The binder covers a surface of a bacterial YgiT-type zinc finger protein that is made up of strands, a helical stretch and nearby loops, with hydrophobic side chains lying among charged ones.

Target sequence: MKCVICKSPDIKKKKVQEEIKKGEDIVLIPLEILVCFNCGERYYDRKAMRKIEEAKQRLTKHELQIKEIGKVFLAEAV

The starting design is a 90-residue minibinder: DNFFSEIVKATFKGYKLVAAIDKDDDKKVFLNSYPEDYEDEEDGLWAAFIVPISISRLKEIVKRALEKAEEENLSFEEFIDLLVKEIRKQ

Predicted complex (target, then binder):
Amino acid sequence: MKCVICKSPDIKKKKVQEEIKKGEDIVLIPLEILVCFNCGERYYDRKAMRKIEEAKQRLTKHELQIKEIGKVFLAEAV
Amino acid sequence: DNFFSEIVKATFKGYKLVAAIDKDDDKKVFLNSYPEDYEDEEDGLWAAFIVPISISRLKEIVKRALEKAEEENLSFEEFIDLLVKEIRKQ
Repeated sequence: MKCVICKSPDIKKKKVQEEIKKGEDIVLIPLEILVCFNCGERYYDRKAMRKIEEAKQRLTKHELQIKEIGKVFLAEAV
Repeated sequence: DNFFSEIVKATFKGYKLVAAIDKDDDKKVFLNSYPEDYEDEEDGLWAAFIVPISISRLKEIVKRALEKAEEENLSFEEFIDLLVKEIRKQ
């Protein structure tokens, strides 16, 4: 398999934090997915997509345990 | 199913292409491809792109890339390369 971005064959499984948006909040979900080690392009299989979908469903139902690790700010016009 | 808000599909040289936009994050675009005789798009790998693009623009890009691929008799891999380049210009 070659990366669709840079054509590198260096695509391996890596533990990443997947960003899920809910309103103004950002939730990071731990996943293990294929990543191009040359350019960082991410590839999601069926299992990874299902994990993201389940996390979104549990988040909507307030069934996902989360811990605040930071804040997001809107800058005023420069 | 409920993962995407917007879906674009095409068929070229015996393969299906699916381009889709995340339901909850309209900057997340995904591409998947698989042989057209497959019944389930979940058998492919979804490549993700962070691109602020509307569905109408995504449809236009797919259409134009497909027309060029047919005109130049590209392989499916060459068609995907063209499509990826056009998406990333946005």

Every structure and binding outcome here is a prediction, with no measured affinity behind it. Each trial makes its substitutions in the parent, the best binder so far, and is judged against it.

Binder W46, in the fourth strand, forms a backbone hydrogen bond with target Y44 and rests against target M49. What does W46Y do? The modelled interaction gets much weaker, and the starting design remains the parent. The variant cannot be placed on the target with confidence, so its contacts are unknown. Tyrosine has the same backbone groups, which suggests that the broad indole ring matters, either for covering the methionine or for supporting the strand.

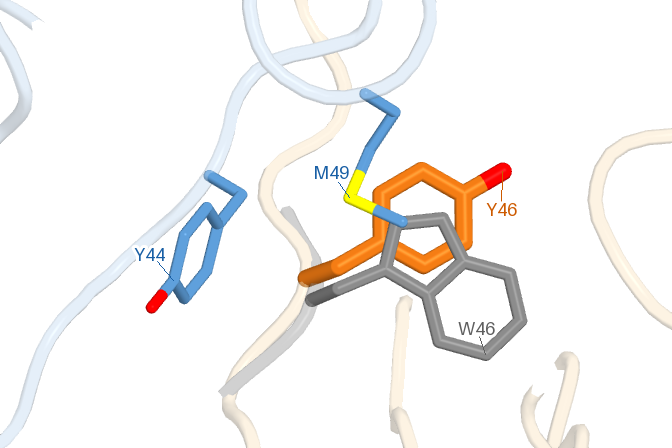
W46Y is shown with target Y44 and M49, with the old side chain in gray, the new one in orange and target residues in blue. Here and below, any dashes link polar atoms that lie close in one sampled model; only those that persist from model to model count as bonds in the text.

Binder F30, in the third strand, lies against target Y44. How does F30L fare? It is strongly disfavored by the calculation and is dropped. No reliable bound arrangement emerges. Leucine is hydrophobic too, so the likely loss is the reach and flat face of an aromatic ring beside the target's tyrosine.

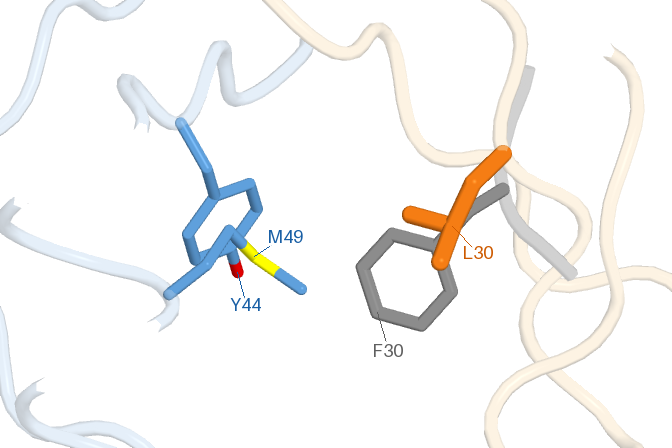
F30L is shown with target Y44 and M49.

Binder D25 sits in a loop, touching target K21 and forming a salt bridge with it. What follows from D25P? The variant is predicted to bind far worse, so the parent stays. Again the complex is too uncertain to read. Proline removes the charge, but it also restricts the backbone and lacks an amide hydrogen, so a distorted loop may be responsible.

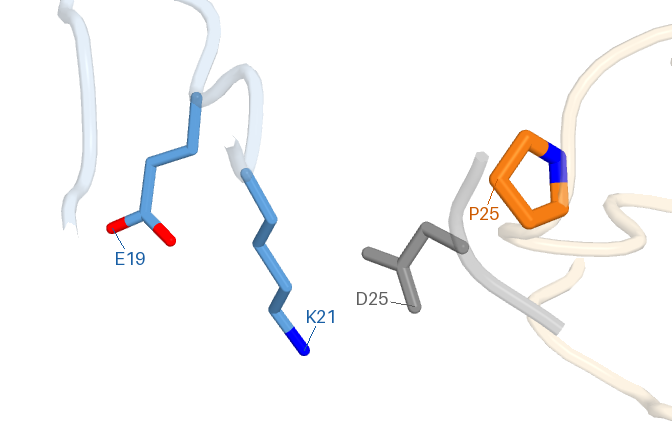
D25P is shown with target E19 and K21.

Binder D22, in the second strand, makes a salt bridge with target K56. What happens when D22E lengthens it by one carbon? The effect is predicted to be beneficial, and this design becomes the parent. E22 keeps the salt bridge, and the backbone of binder K23 gains a hydrogen bond to target K56. Meanwhile binder D24 loses its contact and salt bridge with that lysine, and binder D25 no longer lies snugly against target K21. The longer acid may let the loop settle more comfortably around K56.

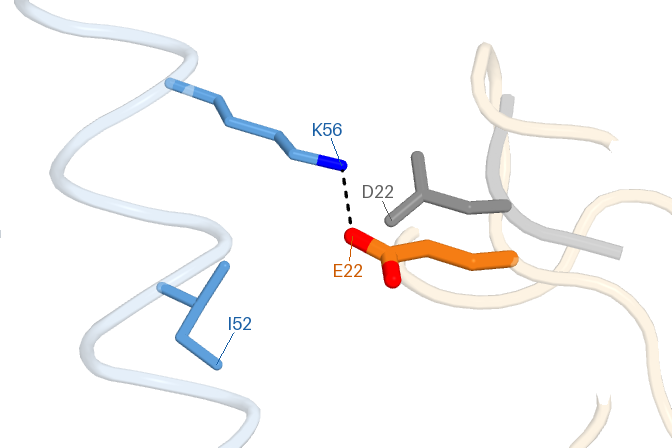
D22E is shown with target I52 and K56.

Binder A48, in the fourth strand, hydrogen-bonds through its backbone to target E41 and the backbone of target R42, while touching target Y44. What is the effect of A48I? The predicted effect is strongly negative, and the substitution is discarded. The calculation finds no dependable way to seat this binder. Isoleucine branches right beside the backbone, and bulk there may crowd the pairing of the two strands.

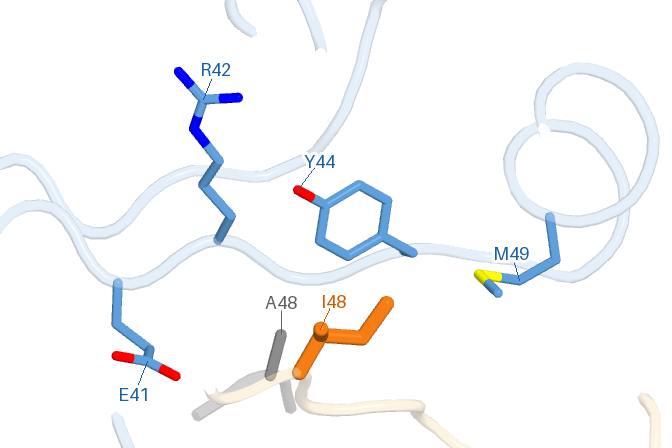
A48I is shown with target E41, R42, Y44 and M49.

What about A48K, which replaces that same alanine between the paired strands and target Y44? The modelled interaction gets stronger, and K48 is carried forward. The lysine preserves the backbone bonds and the contact with target Y44, adding a hydrogen bond to that tyrosine and a salt bridge with target E18. These gains appear to outweigh the nearby positive charge of target R42. The position evidently has room for a long side chain, provided perhaps that it is slender at its base.

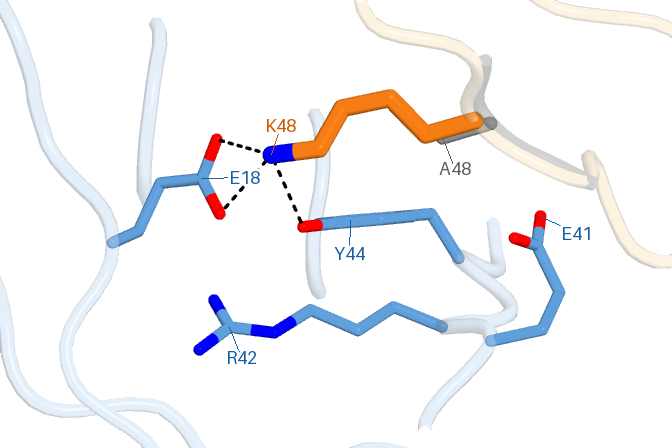
A48K is shown with target E18, E41, R42 and Y44.

In the parent's loops, K27 has no lasting contact with the target, and G44 only grazes target Y44 and D45. How do K27S and G44L perform together? The pair is favored by the calculation, and both enter the parent. S27 makes no steady contact, L44 merely brushes target Y44, D45 and R46, and binder E42 gains a salt bridge with target R50. Replacing a flexible glycine could steady the loop that carries E42, and removing a lysine could ease repulsion from target K21, but neither substitution can be credited alone.

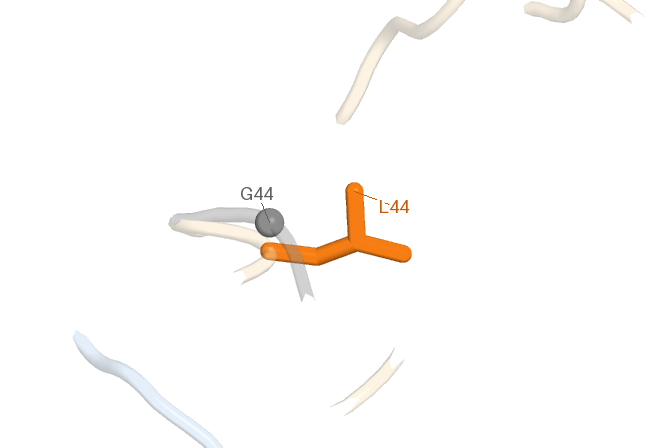
G44L is shown, with no target residue near enough to be drawn.

Binder D26 in a loop and R64 in the first helix both lack steady contact with the target. What comes of D26P with R64K? The pair is predicted to be neutral and is not kept. Neither new residue engages the target. Unless the two effects cancel, this loop accepts proline at position 26, although it did not at position 25.

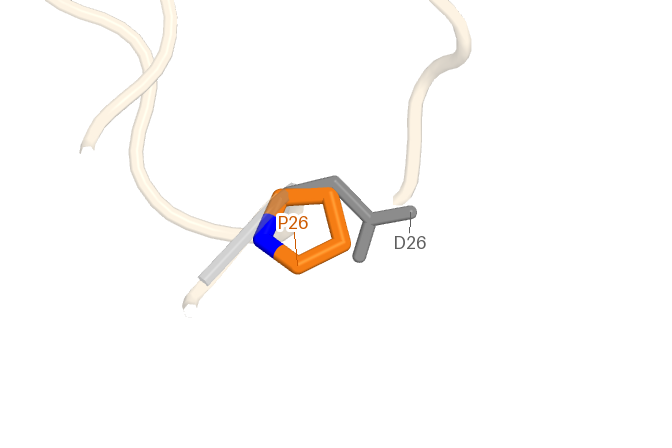
D26P is shown, with no target residue close enough to appear.

Binder F30 now lies against both Y44 and M49 of the target. What does adding a hydroxyl through F30Y do? Predicted binding is about the same, and the parent keeps phenylalanine. Y30 touches the same residues, and binder S27 picks up a hydrogen bond to target K21 without evident benefit. Taken with the leucine result, this suggests that the aromatic ring is what counts here.

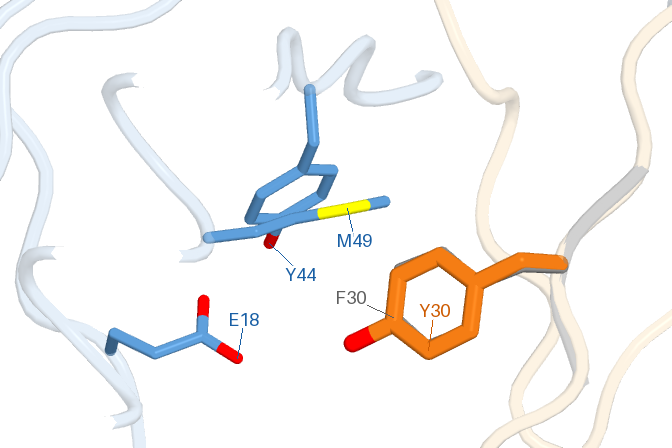
F30Y is shown with target E18, Y44 and M49.

Binder D25 by now only skims target K21, while R88, in the second helix, leans on target I5. How does the combination of D25N and R88E fare? It is predicted to be deleterious and is set aside. N25 has no steady contact, and E88 scarcely reaches target I5. Glutamate may cover that isoleucine less well than the long stem of arginine does, but the loss of the charge at position 25 could also contribute.

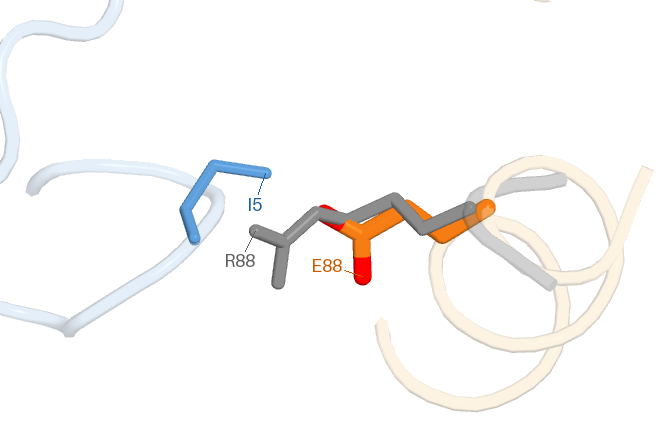
R88E is shown with target I5.

Near the binder's amino terminus, F3 rests on M49 and I52 of the target helix. What is the result of F3I? The variant is predicted to bind worse, leaving the parent in place. I3 still touches both residues, and binder E22 even gains close contact with target K56, so the contacts alone do not explain the decline. A broad ring may simply cover this hydrophobic patch better.

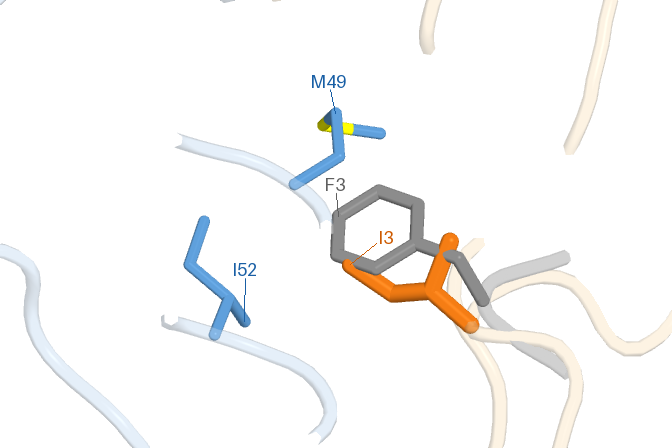
F3I is shown with target M49 and I52.

Binder K48 pairs with the charge of target E18, touches and hydrogen-bonds to target Y44, and makes backbone bonds to target E41 and R42. What happens when K48D reverses its charge? The modelled interaction gets weaker, so lysine stays. D48 retains the backbone bonds and still touches Y44, but it loses the salt bridge and the hydrogen bond to the tyrosine, and it puts a negative charge near target E41. Binder S27 gains a hydrogen bond to target K21, which does not make up the difference. The site seems to prefer a positive charge with enough reach to meet target E18.

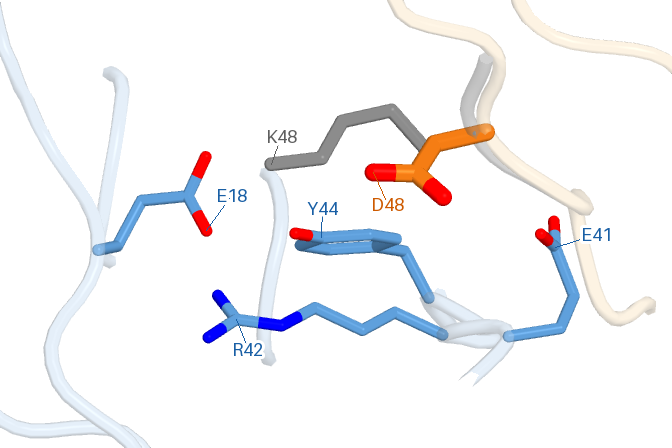
K48D is shown with target E18, E41, R42 and Y44.

Binder I7, in the first strand, has no regular partner on the target. What does I7E change? The calculation shows essentially no preference, and the parent is retained. The glutamate also stays clear of the target, which probably explains why so different a side chain matters so little.

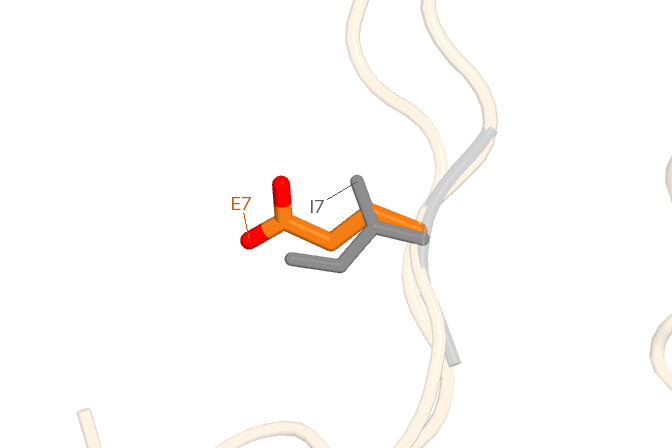
I7E is shown, with no target residue within drawing range.

Binder V18, in the second strand, makes no steady target contact, whereas F30 touches target Y44 and M49. What if V18I accompanies F30Y? The predicted effect is neutral, and neither is adopted. I18 stays out of the interface, and Y30 keeps the ring's contacts. Since F30Y alone also made little difference, V18I appears to add nothing.

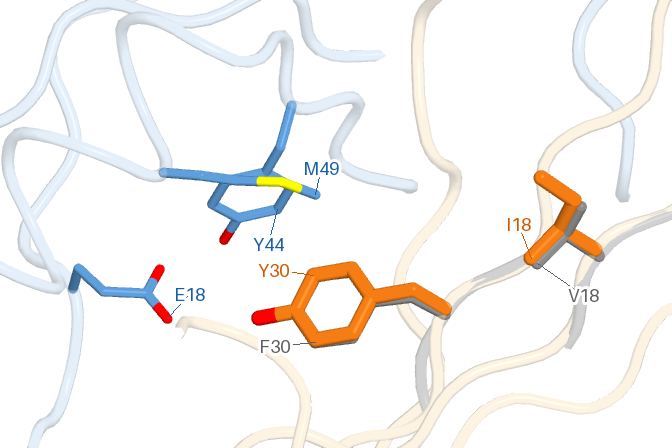
F30Y, made together with V18I, is shown with target E18, Y44 and M49.

Binder L82, in the second helix, has no sustained contact with the target. How does L82I compare? It is predicted to bind about as well as the parent, which stands. I82 does not engage the target either. The hydrogen bond from binder S27 to target K21 reappears, but having accompanied both neutral and negative outcomes, it seems to carry little weight.

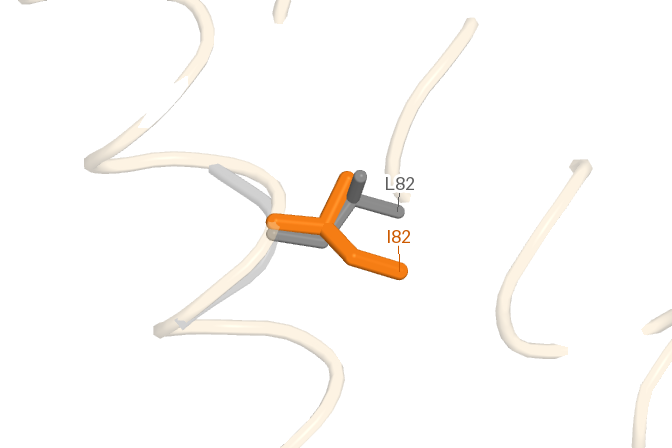
L82I is shown, with no target residue near enough to include.

Binder F4, in the amino-terminal loop, presses against target M49. What does F4V do? It is predicted to be highly deleterious and is not carried forward. V4 has no steady contact with the target. Valine is probably too short to reach the methionine, leaving a gap among the aromatic side chains that surround it.

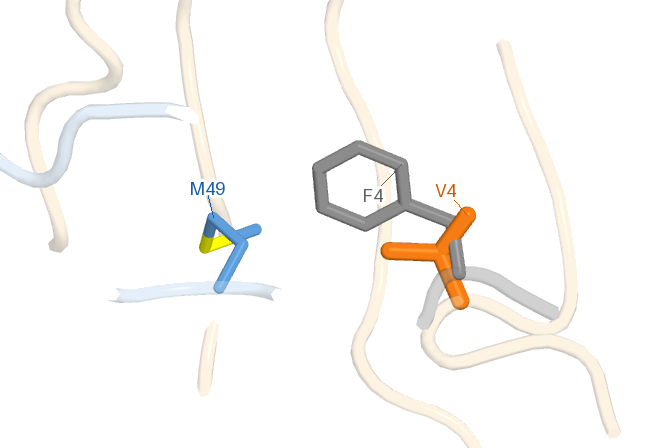
F4V is shown with target M49.

Binder E41, in a loop, makes only glancing contact with target R46. What is the effect of E41S? The modelled interaction is practically unchanged, and the parent stays. S41 loses even that light touch, suggesting that this acid contributes little despite the arginine nearby.

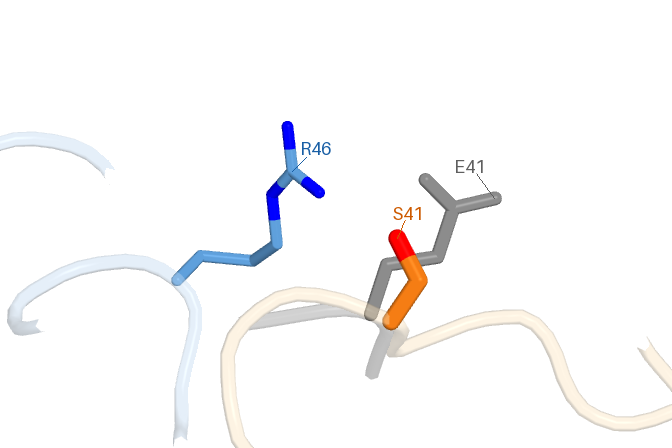
E41S is shown with target R46.

The best design overall carries D22E, K27S, G44L and A48K. It is predicted to bind far better than the starting design, and its interface is modelled with confidence.

Final sequence: DNFFSEIVKATFKGYKLVAAIEKDDDSKVFLNSYPEDYEDEEDLLWAKFIVPISISRLKEIVKRALEKAEEENLSFEEFIDLLVKEIRKQ

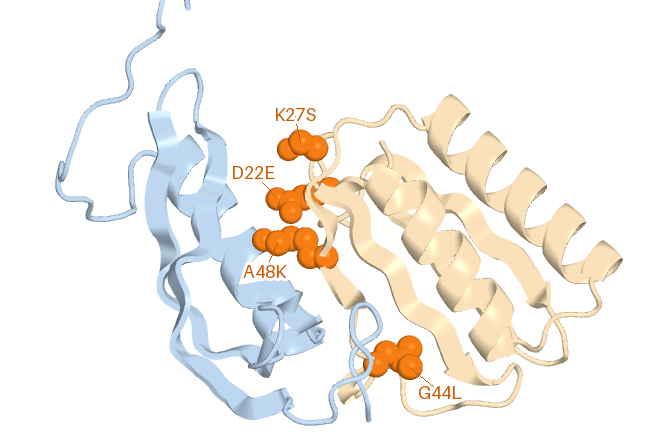
The whole final complex is shown with the target in pale blue, the binder in pale orange and the side chains that differ from the start as orange spheres.

Against this target, the predictions favor aromatic side chains around target Y44, M49 and I52: phenylalanine at binder positions 3 and 4, phenylalanine or tyrosine at 30, and tryptophan at 46. They favor a binder strand whose backbone pairs with target R42 and Y44 through positions 48 and 46, with lysine at 48 reaching target E18. At position 22, glutamate is preferred to aspartate for meeting target K56, and serine at 27 with leucine at 44 is favored as a pair.

The model also has salt bridges from binder K28, E42 and D81 to target E18, R50 and K7, respectively. Binder L45 lies against target M1, L34 and D45, binder A47 against target Y43, and binder F49 and R88 against target I5, though none of these binder residues was varied alone. The calculations disfavor smaller side chains in the aromatic cluster, isoleucine or aspartate at 48, proline at 25, and D25N combined with R88E.